# Shaping a nanobody against a ribbon-helix-helix protein

The target was a ribbon-helix-helix domain-containing protein from Alphaproteobacteria: MQSKLISRNVTVNGRRTSLRLENATWDALDQICECEKISVHELCSMIEGVRFGSSRTSTVRAFIVTYFRLAANRGEIEGGTANKALTAFMAN

The starting binder was a nanobody of 115 residues: EVQLVESGGGLVQAGESLRLSCAASGSIVASNSFGWYRQPPGKQREGVAAIIIGDRLVYAESVKGRFAISKANAKNTVYLQMNSLRPEDTAVYYCKVNYGDDIYWGQGTQVTVSS

On the target, the site took in helical residues E42, S45, M46, E48, G49, V50 and R56, strand residues V12, R15 and T17, and loop residues N13, R51 and F52. We numbered each chain sequentially, without an antibody scheme. Every structure and binding effect here was computed, not measured. Each step mutated the incumbent, meaning the best binder so far.

## Step 1: Positions 56, 98 and 101

We began with R to E at position 56, N to S at 98 and D to S at 101. In CDR2, R56 had formed a salt bridge with target E42. In CDR3, N98 had hydrogen-bonded to the backbone of target E48 and R51, and D101 had paired with the target's R56.

Set against the starting design, this variant was a much weaker predicted binder. It had no reliable pose, but giving up the salt bridges and placing an acid near target E42 were plausible costs.

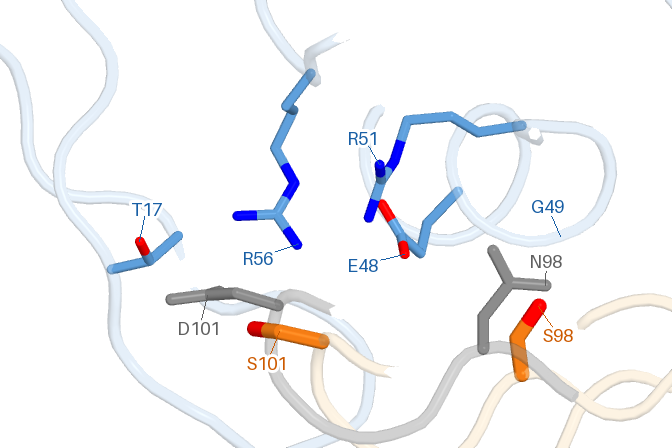
D to S at 101 and N to S at 98, with old side chains gray, new ones orange, and target T17, E48, G49, R51 and R56 blue. The close-ups each come from a single predicted structure, whose polar contacts are dashed; the text follows the consensus of the predictions, so the two can differ.

## Step 2: Positions 59, 98 and 100

Next came Y to L at position 59, N to F at 98 and G to S at 100. The backbone of Y59 had bonded to target T87, N98 had held the target's backbone, and G100 had grazed target R15, E48 and R56.

The modelled variant engaged the target far less strongly than the incumbent and found no convincing placement. Phenylalanine cannot reproduce asparagine's side-chain hydrogen bonds, which may have contributed.

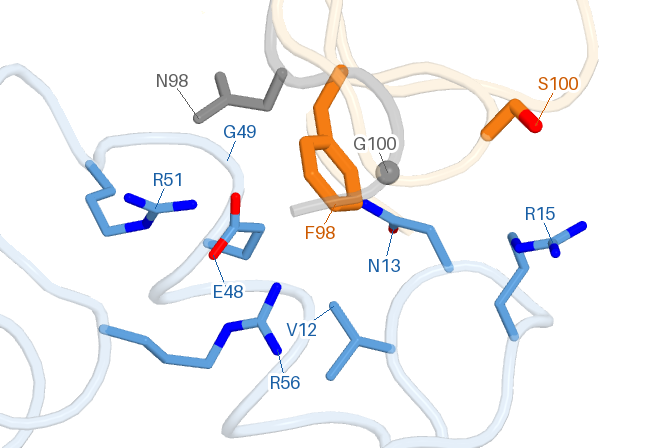
N to F at 98 and G to S at 100, near target R15, E48, R51 and R56.

## Step 3: Positions 58 and 59

Within CDR2 we changed V to H at position 58 and Y to N at 59. V58 had rested against target L86, T87 and M90, while Y59 bonded to T87.

The prediction was a poorer binder than the incumbent. Its pose was uncertain, though polar histidine may have suited that largely greasy patch less well than valine.

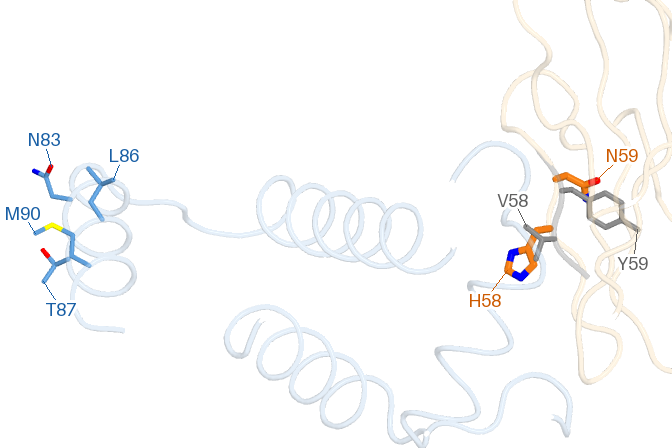
V to H at 58 and Y to N at 59, beside target N83, L86, T87 and M90.

## Step 4: Positions 57, 96 and 100

This step combined L to V at position 57, K to R at 96 and G to I at 100. L57 and G100 had only brushed the target, whereas K96 bonded to the backbone of target G49 and R51 and lay against F52.

In the model, these mutations appeared to impair binding severely, leaving no trustworthy pose. Arginine kept the charge, but its broad tip may not have fitted where lysine's amine met the backbone.

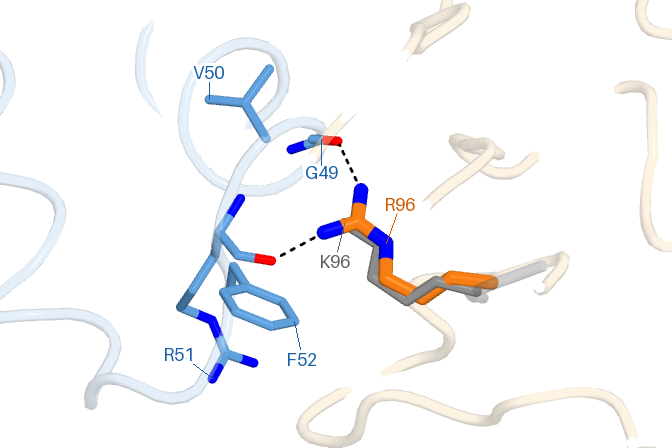
K to R at 96, with target G49, V50, R51 and F52.

## Step 5: Positions 34 and 103

We then changed F to Y at position 34, in CDR1, and I to L at 103, in CDR3. F34 had made no lasting target contact, and I103 had leaned on target R51 and F52.

The binder was now predicted to bind more readily, and it became the incumbent. L103 kept the same partners and Y34 stayed clear of the target, but binder N32 now touched target N13 and bonded to its backbone. A subtle repositioning of CDR1 was possible, though neither mutation could be credited alone.

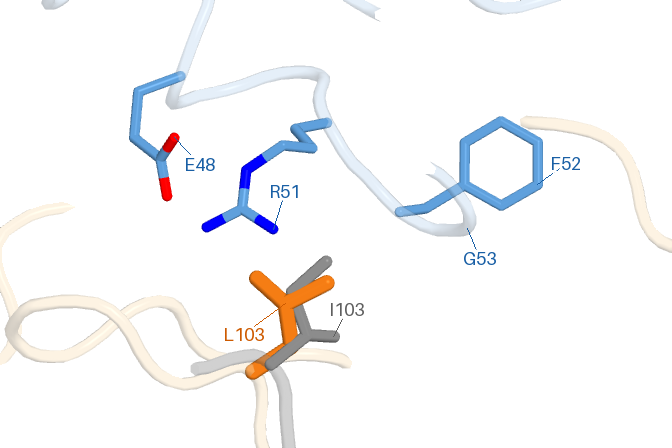
I to L at 103, near target E48, R51, F52 and G53.

## Step 6: Positions 32 and 98

Here the mutations were N to W at position 32 and N to Q at 98. N32 had bonded to the backbone of target N13, and N98 to target E48, including its backbone.

Together they compromised the predicted affinity, so the incumbent stayed. W32 lay against target N13 and E48, Q98 bonded to E48, and binder S33 gained a bond to the backbone of target G49. However, the old backbone bonds at 32 and 98 disappeared, binder G47 let go of target M90, and V58 left L86 and M90. The gains apparently did not cover the losses.

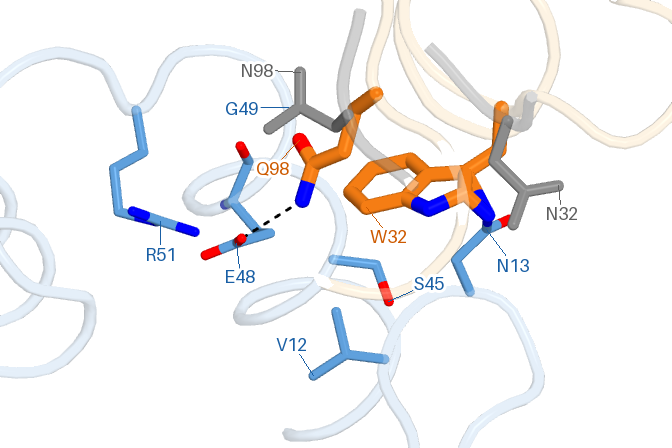
N to W at 32 and N to Q at 98, among target V12, N13, E48 and G49.

## Step 7: Positions 32, 98 and 101

We repeated N to W at position 32 and N to Q at 98, adding D to W at 101. D101 had formed a salt bridge with target R56 and a backbone bond to target R51.

This variant, set against the incumbent, was a stronger predicted binder and replaced it. W101 kept the backbone bond and covered target V12, T17, E48 and R56, while W32 now also reached V12 and R15. The same contacts with L86 and M90 were lost as in step 6.

Only position 101 separated the two variants, so that tryptophan made the difference in this background. Its broad ring, spanning strand and helix residues, probably outweighed the lost salt bridge.

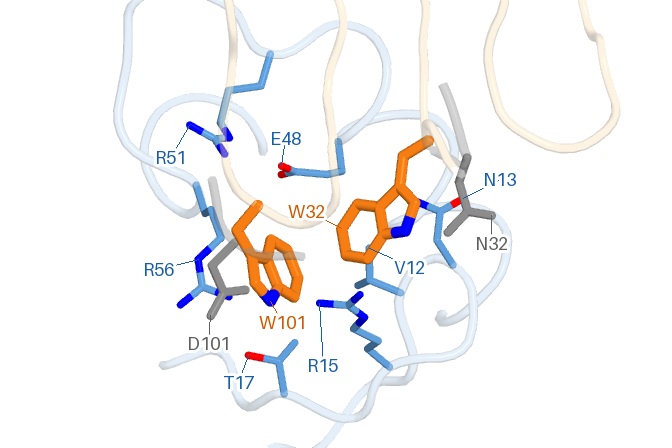
D to W at 101 and N to W at 32, with target V12, N13, R15, T17, E48 and R56.

## Step 8: Positions 98, 101 and 103

In CDR3 we tried Q to K at position 98, W to G at 101 and L to R at 103. Q98 had bonded to target E48, W101 had covered the patch around V12, and L103 had touched R51 and F52.

The variant was computed to engage the target much less strongly, with no dependable pose. Lysine might have paired with E48, but glycine removed a whole ring and arginine brought positive charge toward target R51.

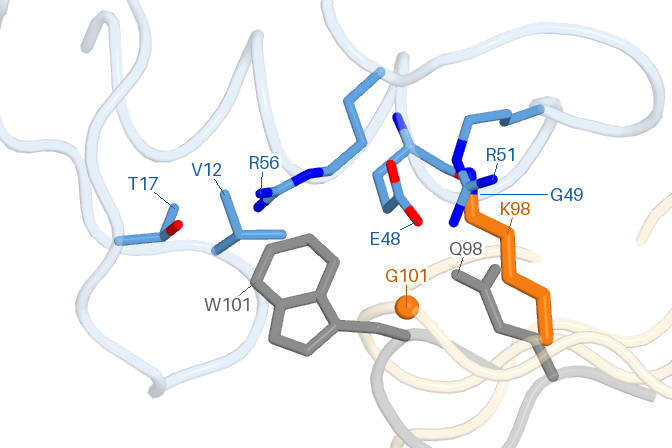
W to G at 101 and Q to K at 98, overlaid on the earlier design's pose, near target V12, T17, E48 and R56.

## Step 9: Positions 33, 101 and 103

Then came S to A at position 33, W to S at 101 and L to N at 103. S33 had bonded to the backbone of target G49, while W101 and L103 had lain against target V12 and F52 respectively.

This was likely a far poorer binder than the incumbent. No pose could be trusted, but losing a hydroxyl and so much nonpolar surface offered a reasonable explanation.

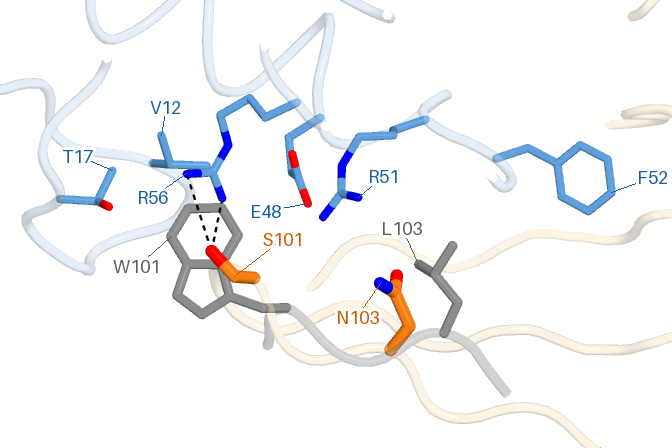
W to S at 101 and L to N at 103, beside target V12, T17, R51 and F52.

## Step 10: Positions 32, 52 and 100

We changed W to F at position 32, I to V at 52 and G to A at 100. W32 had covered target V12, N13, R15 and E48, I52 had met M46 and G49, and G100 had skimmed R15.

Modelled together, the mutations appeared to impair binding greatly, and the placement was unresolved. The smaller side chains at 32 and 52 may have left gaps, or alanine may have constrained the loop.

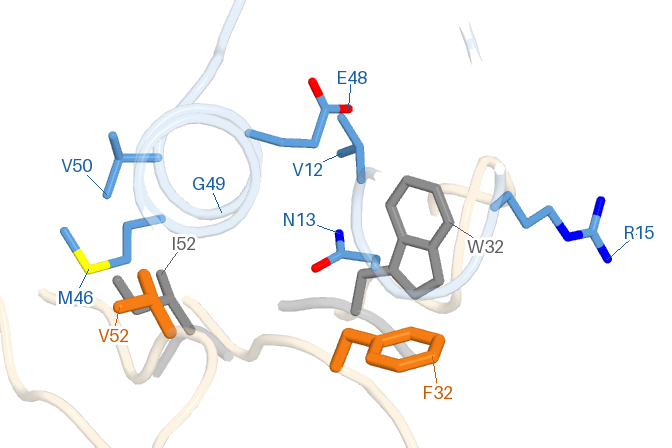
W to F at 32 and I to V at 52, with target V12, N13, M46 and G49.

## Step 11: Positions 32, 98 and 103

The next set was W to Y at position 32, Q to I at 98 and L to I at 103. W32 and Q98 had both touched target E48, and L103 had rested on R51 and F52.

The binder was now expected to bind far less readily, and it lacked a credible pose. Isoleucine at 98 could not hydrogen-bond through its side chain, and tyrosine may have covered less surface than tryptophan.

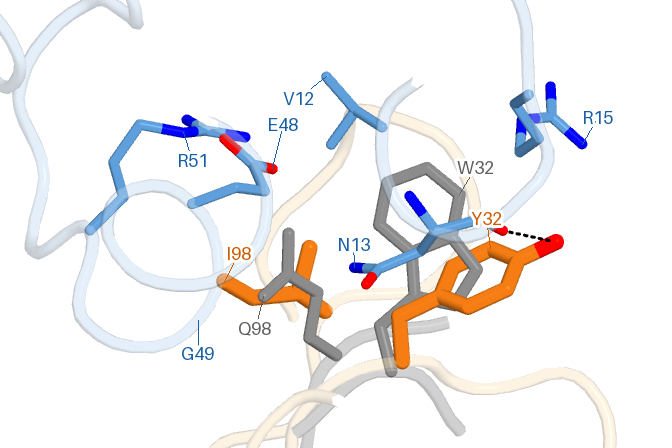
W to Y at 32 and Q to I at 98, near target V12, N13, R15 and E48.

## Step 12: Positions 32, 98 and 101

We introduced W to H at position 32, Q to D at 98 and W to D at 101. The tryptophans had shared target V12 and E48, and Q98 had bonded to E48.

The computed affinity was badly compromised. H32 bonded to the backbone of target N13 and D101 paired with target R15, but the broad ring contacts vanished and D98 sat close to the like-charged E48. Lost packing and repulsion probably outweighed the new polar contacts.

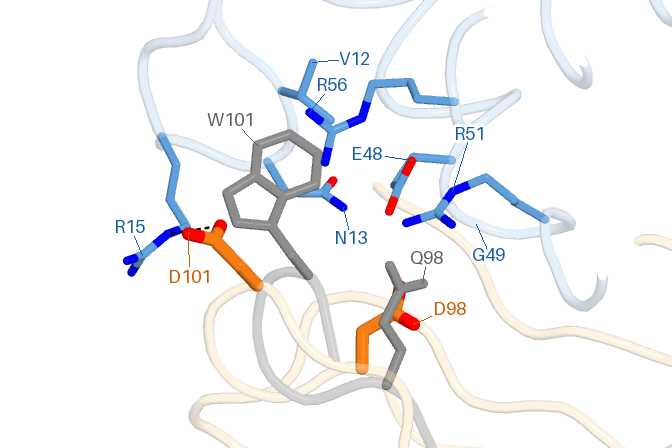
W to D at 101 and Q to D at 98, among target V12, R15, E48 and R56.

## Step 13: Positions 52, 56 and 100

This step made I to V at position 52, R to K at 56 and G to D at 100. Binder I52 and R56 had both touched target M46, and G100 had lightly met R15.

Against the incumbent, the variant was a weaker predicted binder. K56 still reached M46 and D100 gained a salt bridge with R15, but V52 kept only G49. Losing contact with the methionine may have mattered, as may losing glycine's flexibility.

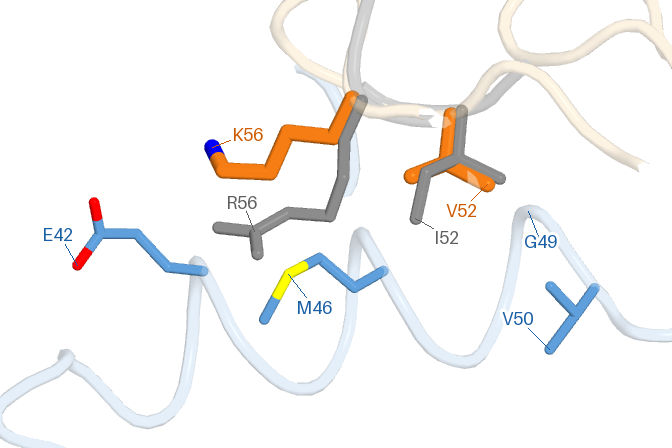
I to V at 52 and R to K at 56, beside target E42, M46, G49 and V50.

## Step 14: Positions 53, 98 and 103

We tried I to W at position 53, Q to N at 98 and L to E at 103. I53 had contacted target N13, S45 and M46, Q98 had bonded to E48, and L103 had lain on R51 and F52.

In the prediction, this variant engaged the target far less strongly. The pose shifted, with W53 on target E42, S45 and M46, N98 still bonded to E48, and E103 scarcely reaching R51. CDR3 gained strand contacts, but W32 lost target V12, N13 and R15. Bulk at 53 or lost packing at 103 could have driven the move.

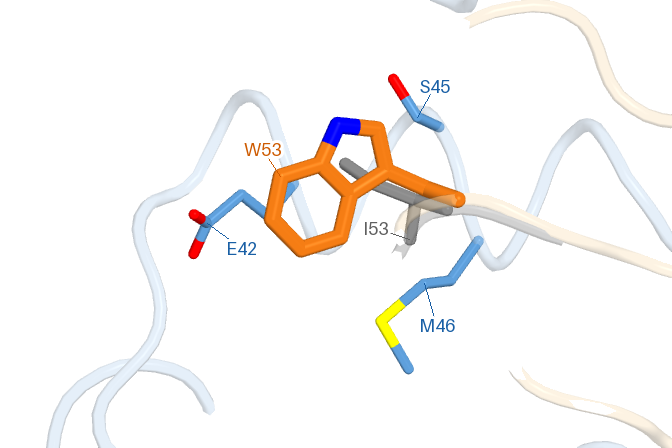
I to W at 53, with the earlier binder superposed on the variant's pose, near target E42, S45 and M46.

## Step 15: Positions 50, 53 and 99

Here we changed A to S at position 50, I to V at 53 and Y to I at 99. A50 had grazed target V50, I53 had met N13, S45 and M46, and Y99 had no persistent partner.

The result was likely a better binder, and it became the incumbent. V53 kept the same partners, S50 brushed target G49 and V50, and I99 stayed free, while W101 added target R15. These small differences did not clearly explain the gain.

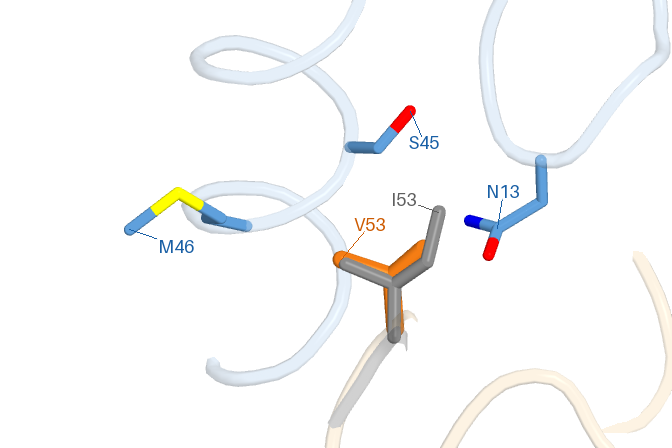
I to V at 53, with target N13, S45 and M46.

## Step 16: Positions 50, 56 and 101

We combined S to Y at position 50, R to D at 56 and W to R at 101. S50 had skirted target G49 and V50, binder R56 had paired with target E42, and W101 had spanned the patch including target R15 and R56.

These mutations appeared to impair modelled binding sharply, with no secure pose. Both new charges would have faced like charges, and tyrosine may have crowded the interface.

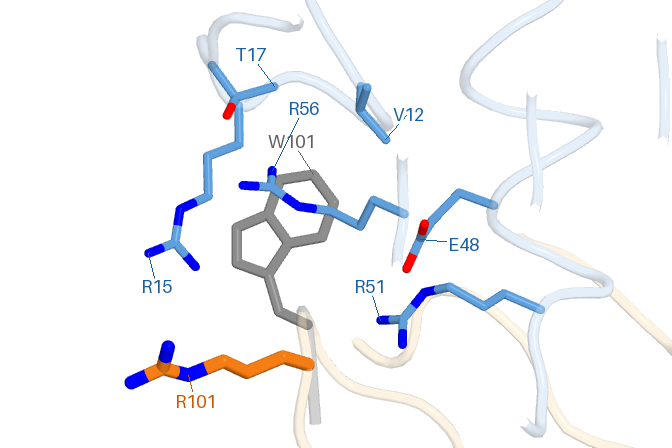
W to R at 101, overlaid on the earlier design's pose, among target V12, R15, T17, E48 and R56.

## Step 17: Positions 56, 96 and 103

The mutations were R to I at position 56, K to R at 96 and L to Y at 103. Binder R56 had paired with target E42, K96 had bonded to the backbone of G49 and R51, and L103 had touched F52.

The binder was now predicted to bind much less readily, with its placement in doubt. Isoleucine could not keep the salt bridge, and arginine at 96 was again suspect, although it had never been tested alone.

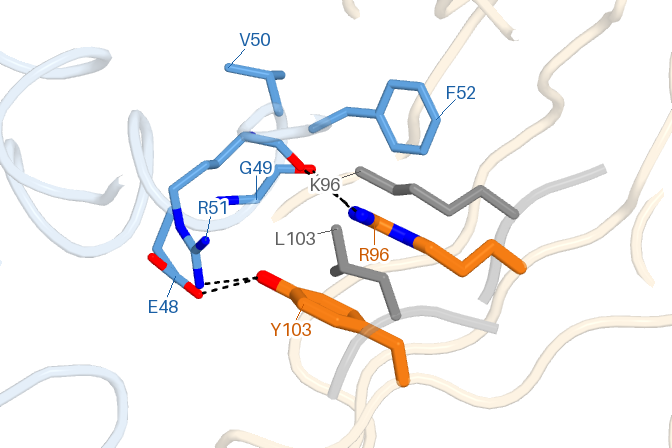
K to R at 96 and L to Y at 103, near target G49, R51 and F52.

## What the target favored

The best design came from step 15 and carried the mutations of steps 5 and 7 as well: EVQLVESGGGLVQAGESLRLSCAASGSIVASWSYGWYRQPPGKQREGVASIIVGDRLVYAESVKGRFAISKANAKNTVYLQMNSLRPEDTAVYYCKVQIGWDLYWGQGTQVTVSS

It was predicted to bind far better than the start, with moderate confidence in its interface.

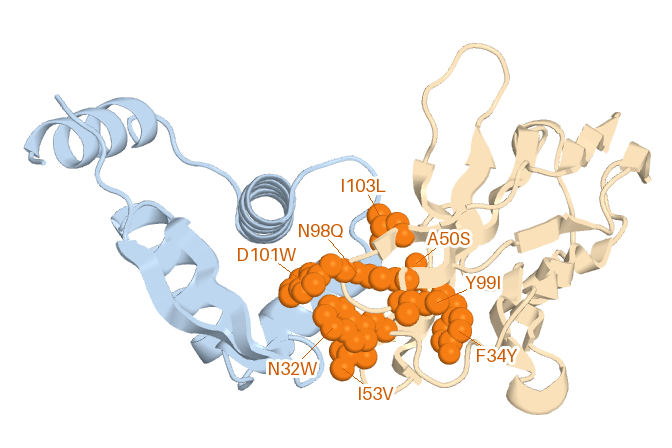
The final complex, with the target pale blue, the binder pale orange, and side chains differing from the start as orange spheres.

The predictions favored tryptophans at binder positions 101 and 32, spread over the target's strand residues and E48, with the clearest evidence for 101. Along the helix, they favored I52 and a compact V53 against target M46, and binder R56 opposite E42. S33 and K96 supplied bonds to the target's backbone, Q98 offered a neutral amide to E48, and L103 joined framework Y37 and W105 around target F52.

The predictions disfavored acids facing target E42 or E48, smaller replacements for either tryptophan, and polar residues at 103. Even the conservative I to V at 52 and K to R at 96 appeared only in losing variants. Because mutations came in groups, most of these preferences remained inferences.